# A minibinder for a DUF4240 domain-containing protein

The target was a DUF4240 domain-containing protein from Geodermatophilaceae.

Target sequence: MEQSNEVGRPTRAQVRARWRDLAAGRCARWEAATWAECQLDDGLADEELVIQGLLFLQSIDLVPGDSDGPVHSGDPKAPFFVATADIDPALGAWETELRRYDADPDAWMRGYFRRMLSGYAATHGVEAARTFGGKLVASGDLAAEDVTAALDGQPTG

Starting binder sequence: SLSSFFIRFFRFIASFFYRLAKKALKFEYFYKKFRDLIHKLVSLLLQLRKNGNGELDEKIKEVLKEIFDILVEVLEQVQEIRRQ

Here is the predicted structure of the unmutated complex.
Amino acid sequence: MEQSNEVGRPTRAQVRARWRDLAAGRCARWEAATWAECQLDDGLADEELVIQGLLFLQSIDLVPGDSDGPVHSGDPKAPFFVATADIDPALGAWETELRRYDADPDAWMRGYFRRMLSGYAATHGVEAARTFGGKLVASGDLAAEDVTAALDGQPTG
Amino acid sequence: SLSSFFIRFFRFIASFFYRLAKKALKFEYFYKKFRDLIHKLVSLLLQLRKNGNGELDEKIKEVLKEIFDILVEVLEQVQEIRRQ
Repeated sequence: MEQSNEVGRPTRAQVRARWRDLAAGRCARWEAATWAECQLDDGLADEELVIQGLLFLQSIDLVPGDSDGPVHSGDPKAPFFVATADIDPALGAWETELRRYDADPDAWMRGYFRRMLSGYAATHGVEAARTFGGKLVASGDLAAEDVTAALDGQPTG
Repeated sequence: SLSSFFIRFFRFIASFFYRLAKKALKFEYFYKKFRDLIHKLVSLLLQLRKNGNGELDEKIKEVLKEIFDILVEVLEQVQEIRRQ
């Protein structure tokens, strides 16, 4: 793919390799999170599922605390939001999404945006969702027919 | 499988927010909004893990409403910047 040819851009292979190292215990959570944060801060990631992989890794050392927010922890015994046993299954799920995305990237993206719009309708009502859908069209994330398809004659669940 | 779908869906929301924040180029403002969004997403995932039933659906809607309010606010700011 032409998008994957850009030098210096984080790649699916790099994300996968870090995730495998993490799942195997070859690197600490804070190491994977620091690497991923650096990649996100550089701003070069443009591929949706590379960004999602980086966000997973960047958050892998978060503790869902009793306070009011997530906190990064370097303590290997911390009550991490993501259990160690869940790291490898999450990689498998990400690889499944890669295959689904590659089969039809536009359909994959528009499908998630339509689901998001339907969720908005469930929380704010259909008329507000049409306004939000219009903003998504203006940003180029949906076409007008996607807004109609997501909302027309279909109550949100 | 339902938990798995919600996790993937919320990851998509976070990546969309990341793309919006990049476009805004106003890091301090959007950093605070990004932290708030992540806080709400983590809270939602904790609720999903604890309950996993119909009661969770109502709590999911409440948290989703907060997440969407943050997203719309950021999207409006990005669009306002671009109208200039």

All the structures and effects on binding described here were predicted by computation, and none was measured at the bench.

## Helix 1 and its flanks

Trial 1 made the substitution S15T in the binder's first helix, and the variant ranked far lower than the starting design. The serine had donated a hydrogen bond to target E48 while lying against target I51. With threonine, the calculation could not place the binder reliably, so there were no new contacts to inspect. Threonine keeps the hydroxyl but adds a branching methyl group, and one inference is that this spot had no room for it. The starting design remained the running best.

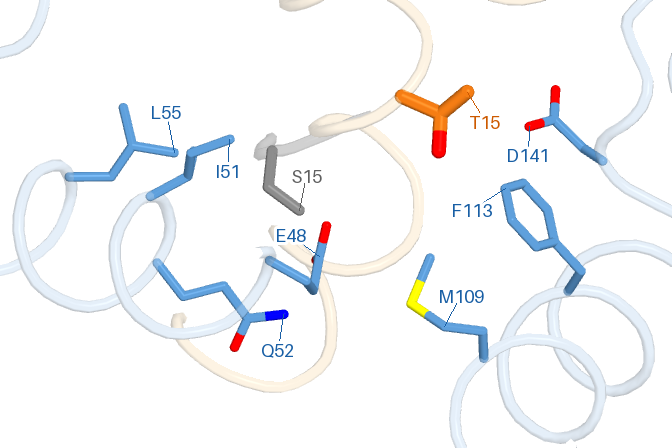
S15T laid onto the earlier design's pose, with the old side chain in gray, the new one in orange, and target residues including E48, I51 and Q52 in blue. Each close-up shows one of several predicted models, with close polar atoms joined by dashes; the discussion ignores those that don't recur across predictions.

Trial 2 combined L46F, F68L and L75F, a set predicted to be harmful. On helix 2, the new F46 kept its contact with target F81 and reached P64. On helix 3, F75 added target L136 and S139 to its existing partners, F132 and K135. But binder F68 had spread across target M116, G119, Y120 and H124, and leucine retained only Y120. Losing that broad ring may have outweighed the gains, although the three substitutions could not be separated here. None was kept.

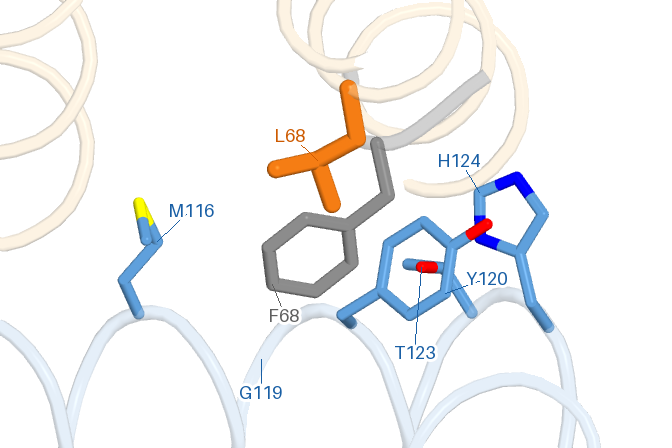
F68L beside target M116, G119, Y120, T123 and H124.

In trial 3, A14L, R19I and L64R together ranked far lower than the running best. Binder L14 leaned more fully on target L55 than alanine had, and R64 stayed against target T123. Binder R19, however, had formed a salt bridge with target E48, and isoleucine could only set a nonpolar surface against that acid. The whole binder also shifted, taking its F5 and F9 away from target R115. The missing charge pair was a plausible cause, though any of the three could have contributed.

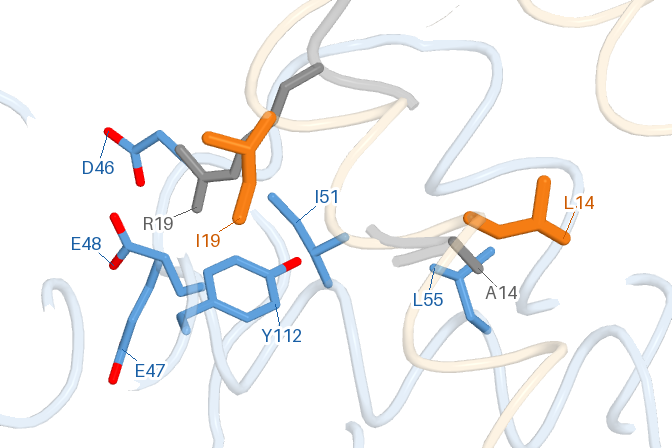
R19I and A14L with target residues including E48, I51 and L55.

## Aromatic and charged positions on helices 1 and 3

Trial 4 tested F12L alone, and the calculation strongly disfavored it. Binder F12 had sat among target W108, M109, Y112 and F113, with E48 alongside. The leucine variant had no dependable bound arrangement. Both side chains are hydrophobic, so the result suggested that this largely aromatic pocket needed the size and flat shape of a ring.

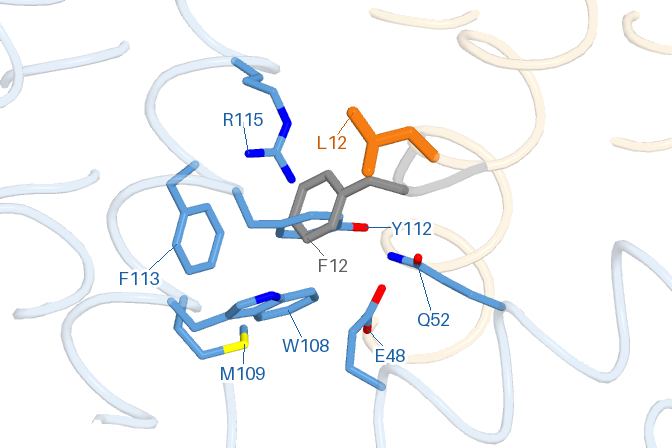
F12L among target E48, W108, M109, Y112 and F113.

R11V, in trial 5, was computed to be unfavorable. The arginine had rested against target Q52 and F56. Valine kept both and added L55, while binder I7 found new partners in target F56, S59 and F81. Meanwhile, binder F5 and F9 lost target R115, and F9 also lost M116. Helix 1 seemed to have traded contacts on one side for contacts on the other, and the arginine stayed.

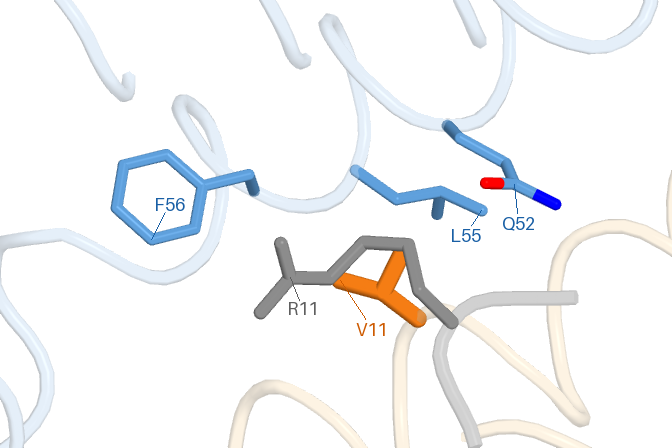
R11V next to target Q52, L55 and F56.

Trial 6 brought together F5W, F16M and F68L, which were predicted to be very harmful. Binder F5 had lain against target R115, F16 against target F113, M116, L136 and D141, and F68 on the patch around target Y120. No trustworthy complex emerged for the variant. Removing two interface rings while enlarging a third may have disturbed too much of the fit, but no single substitution could be blamed.

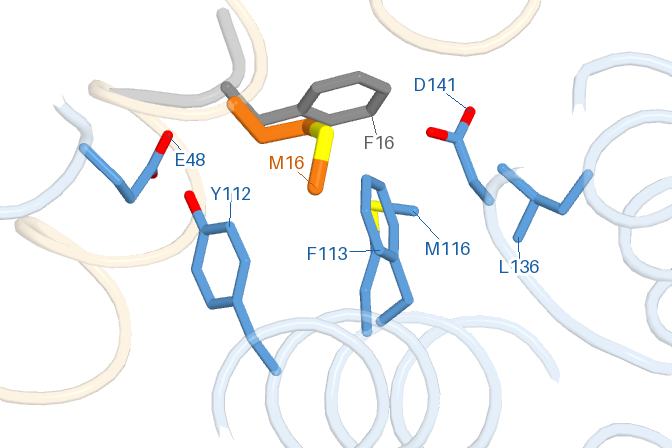
F16M with target residues including F113, M116, L136 and D141.

With R8D, F68H and L75H, trial 7 ranked far lower than the running best. Binder R8 had only grazed target E97 and Y112, whereas F68 and L75 had covered the surfaces around target Y120 and F132. Once again, the binder's placement was too uncertain to read. Histidine is more polar than either residue it replaced, and aspartate near target E97 could have been repelled, but both explanations were conjecture. The starting design still stood.

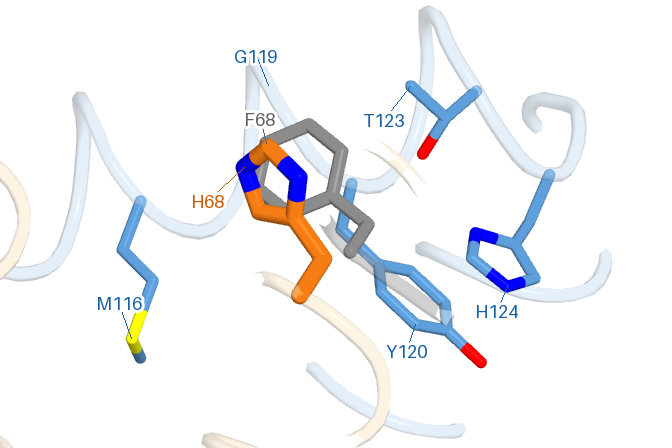
F68H facing target M116, G119, Y120, T123 and H124.

## Around binder positions 16 and 18

Trial 8 introduced F16Y, Q79M and R82K, and the calculation favored the combination. Binder Y16 preserved the phenylalanine's contacts with target F113, M116, L136 and D141 and added a hydrogen bond to D141. Tyrosine seemed well suited to a hydrophobic pocket with an acid at its edge. On helix 3, M79 lay against target K135, whose backbone the glutamine had hydrogen-bonded. Position 82 had no lasting contact before or after. The tyrosine offered the clearest explanation, but it was not tested separately. All three substitutions entered the new running best.

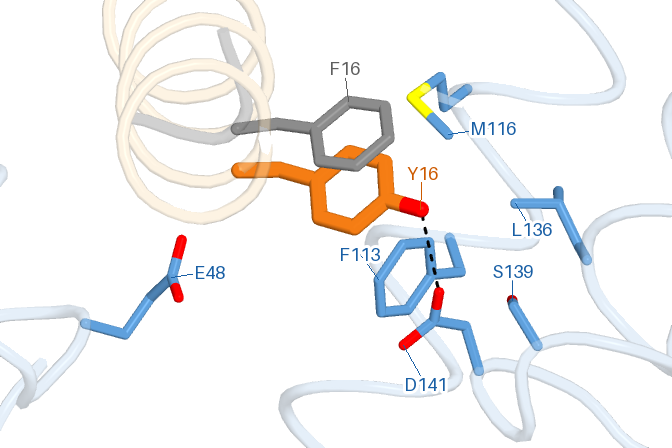
F16Y with target residues including F113, M116, L136 and D141.

Trial 9 changed that residue again, with Y16H, and the result was computed to be strongly unfavorable. Histidine touched only target F113, giving up M116, L136 and the hydrogen bond to D141. Binder F12 also lost target E48, and a few new contacts along helix 1 evidently did not compensate. The smaller, more polar ring apparently could neither fill the pocket nor reach the acid, so Y16 was retained.

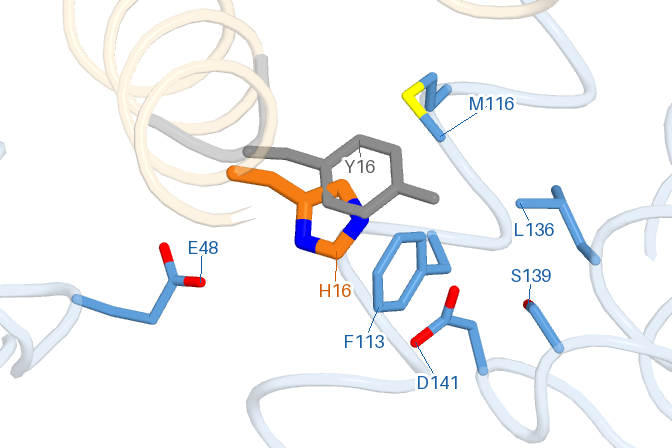
Y16H shown with target E48, F113, M116, L136 and D141.

Y18D, Y31N and L46F made up trial 10, which ranked far lower than the running best. Binder Y18 had lain against target L40 and I51 and hydrogen-bonded to the L40 backbone; aspartate kept only I51. Binder Y31 had contacted target L55, whereas asparagine merely brushed target D41. F46 stayed on target F81. A salt bridge appeared between binder R35 and target D41, but it probably could not make up for replacing two large rings with short polar groups.

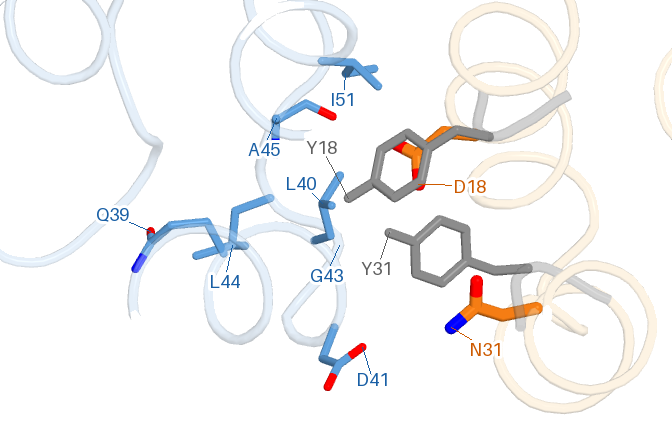
Y18D and Y31N near target residues including L40, D41 and I51.

## Helix 2 and the target loops

Trial 11 took L46F by itself, and it was predicted to be harmless, with no clear gain. Leucine and phenylalanine both rested on target F81, so either hydrophobic side chain seemed adequate. This pointed to the tyrosine replacements, singly or together, as the likely problem in trial 10. The running best kept L46.

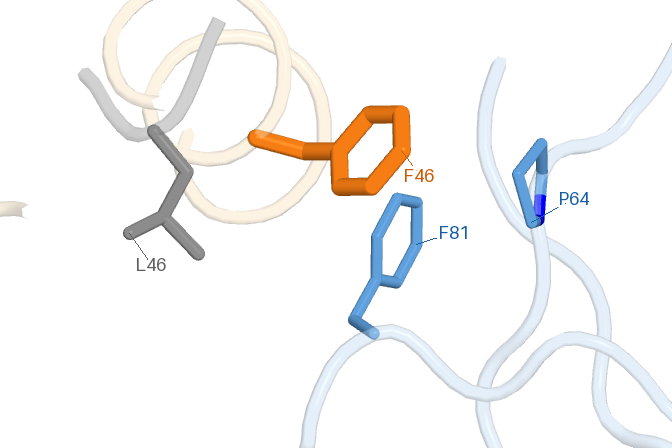
L46F beside target P64 and F81.

In trial 12, V42T left the ranking essentially unchanged. Binder V42 had also leaned on target F81, and the similarly shaped but more polar threonine made only glancing contact. That hydrophobic contact apparently mattered little, and the substitution was not adopted.

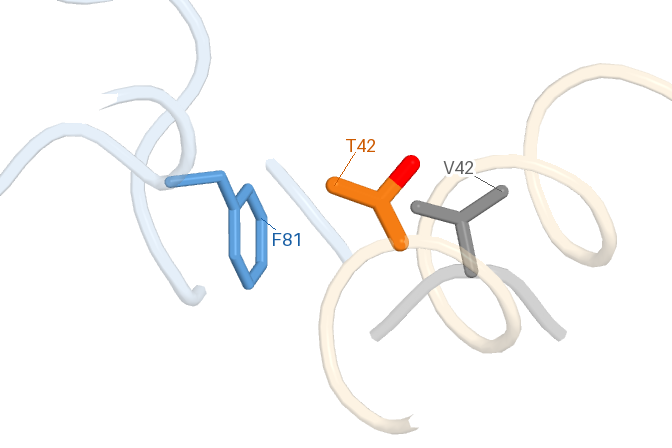
V42T next to target F81.

Trial 13 moved one residue along, to S43Q, and this variant ranked higher. The serine had touched only target F81. Glutamine kept that contact, extended to target G69 and P70, and hydrogen-bonded to the backbone of target G65 and D66. An amide on a longer side chain can reach exposed backbone groups in a loop, which likely explained the benefit. Elsewhere, binder H39 gained a hydrogen bond to target Q58, while binder F68 lost target M116. Q43 was carried forward into the running best.

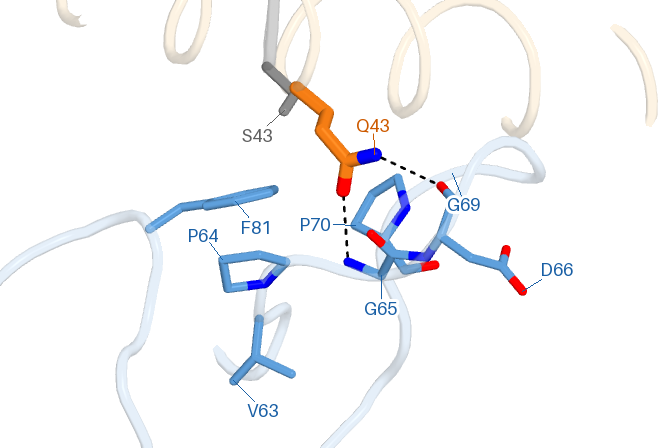
S43Q with target residues including G65, D66, G69, P70 and F81.

## The sites around target Y112 and Y120

Trial 14 repeated F12L on this newer background, where it was computed to be unfavorable. This time a complex could be read. Binder L12 retained target W108 and Y112, touched Q52 and formed a backbone hydrogen bond to Y112, but it lost E48, M109 and F113. Nearby, binder F5, R8 and F9 lost contacts too. The penalty was milder than in trial 4, yet both results suggested that leucine underfilled the pocket.

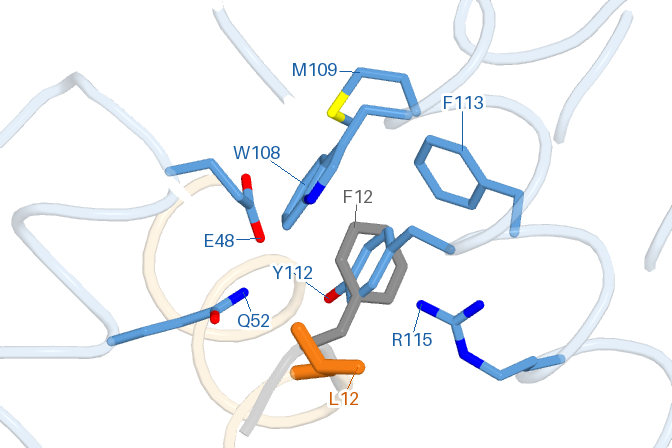
F12L with target residues including Q52, W108, M109, Y112 and F113.

Trial 15 isolated F68L, and the calculation disfavored it. The binder's phenylalanine had spanned target G119, Y120 and H124, while leucine reached only Y120, as in trial 2. A flat ring seemed better able to cover this patch, where glycine leaves the target helix exposed. The substitution may therefore have contributed to the losses in trials 2 and 6, and F68 stayed.

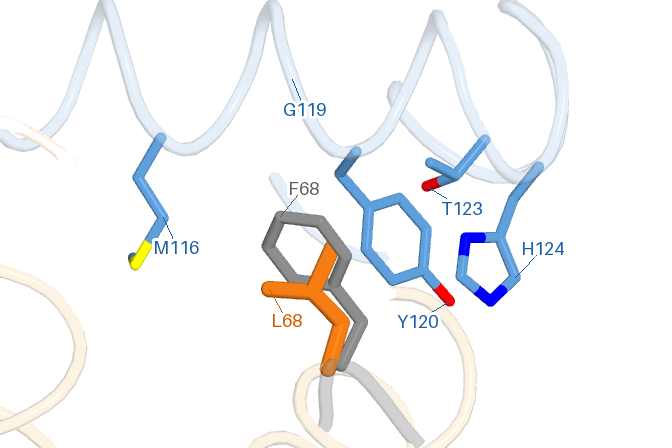
F68L against target G119, Y120 and H124, with M116 and T123 also drawn.

## What this target wants from a binder

The overall best was the design from trial 13, carrying F16Y, S43Q, Q79M and R82K. It ranked far higher than the start, and its interface was predicted with confidence.

Final binder sequence: SLSSFFIRFFRFIASYFYRLAKKALKFEYFYKKFRDLIHKLVQLLLQLRKNGNGELDEKIKEVLKEIFDILVEVLEQVMEIKRQ

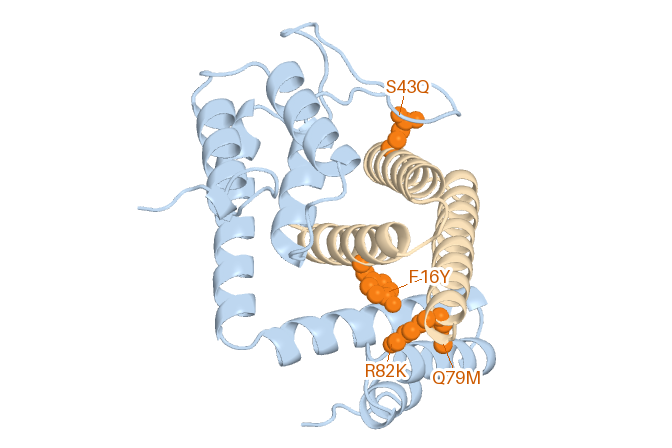
The whole final complex, with the target in pale blue, the binder in pale orange, and side chains that differ from the start as orange spheres.

On binder helix 1, the predictions favored phenylalanine at 12 for the pocket around target W108, Y112 and F113, and a large aromatic at 16, with tyrosine able to reach target D141. They preferred a small serine at 15 beside target E48, and arginine over valine at 11. Evidence from combined substitutions also supported keeping binder R19 paired with target E48, along with the tyrosines at 18 and 31.

On helix 2, they favored glutamine at 43 to engage the backbone of target G65 and D66, while positions 42 and 46 tolerated the conservative changes tried. On helix 3, they favored phenylalanine at 68 across target G119, Y120 and H124. The separate value of binder M79 and K82 remained unknown.

The predictions argued against shrinking the rings at 12, 16 and 68, adding a branch at 15, or gaining hydrophobic contact at the cost of helix 1's fit against target R115 and M116. The favored designs kept the aromatic contacts and added hydrogen bonds where a target acid or loop backbone lay within reach.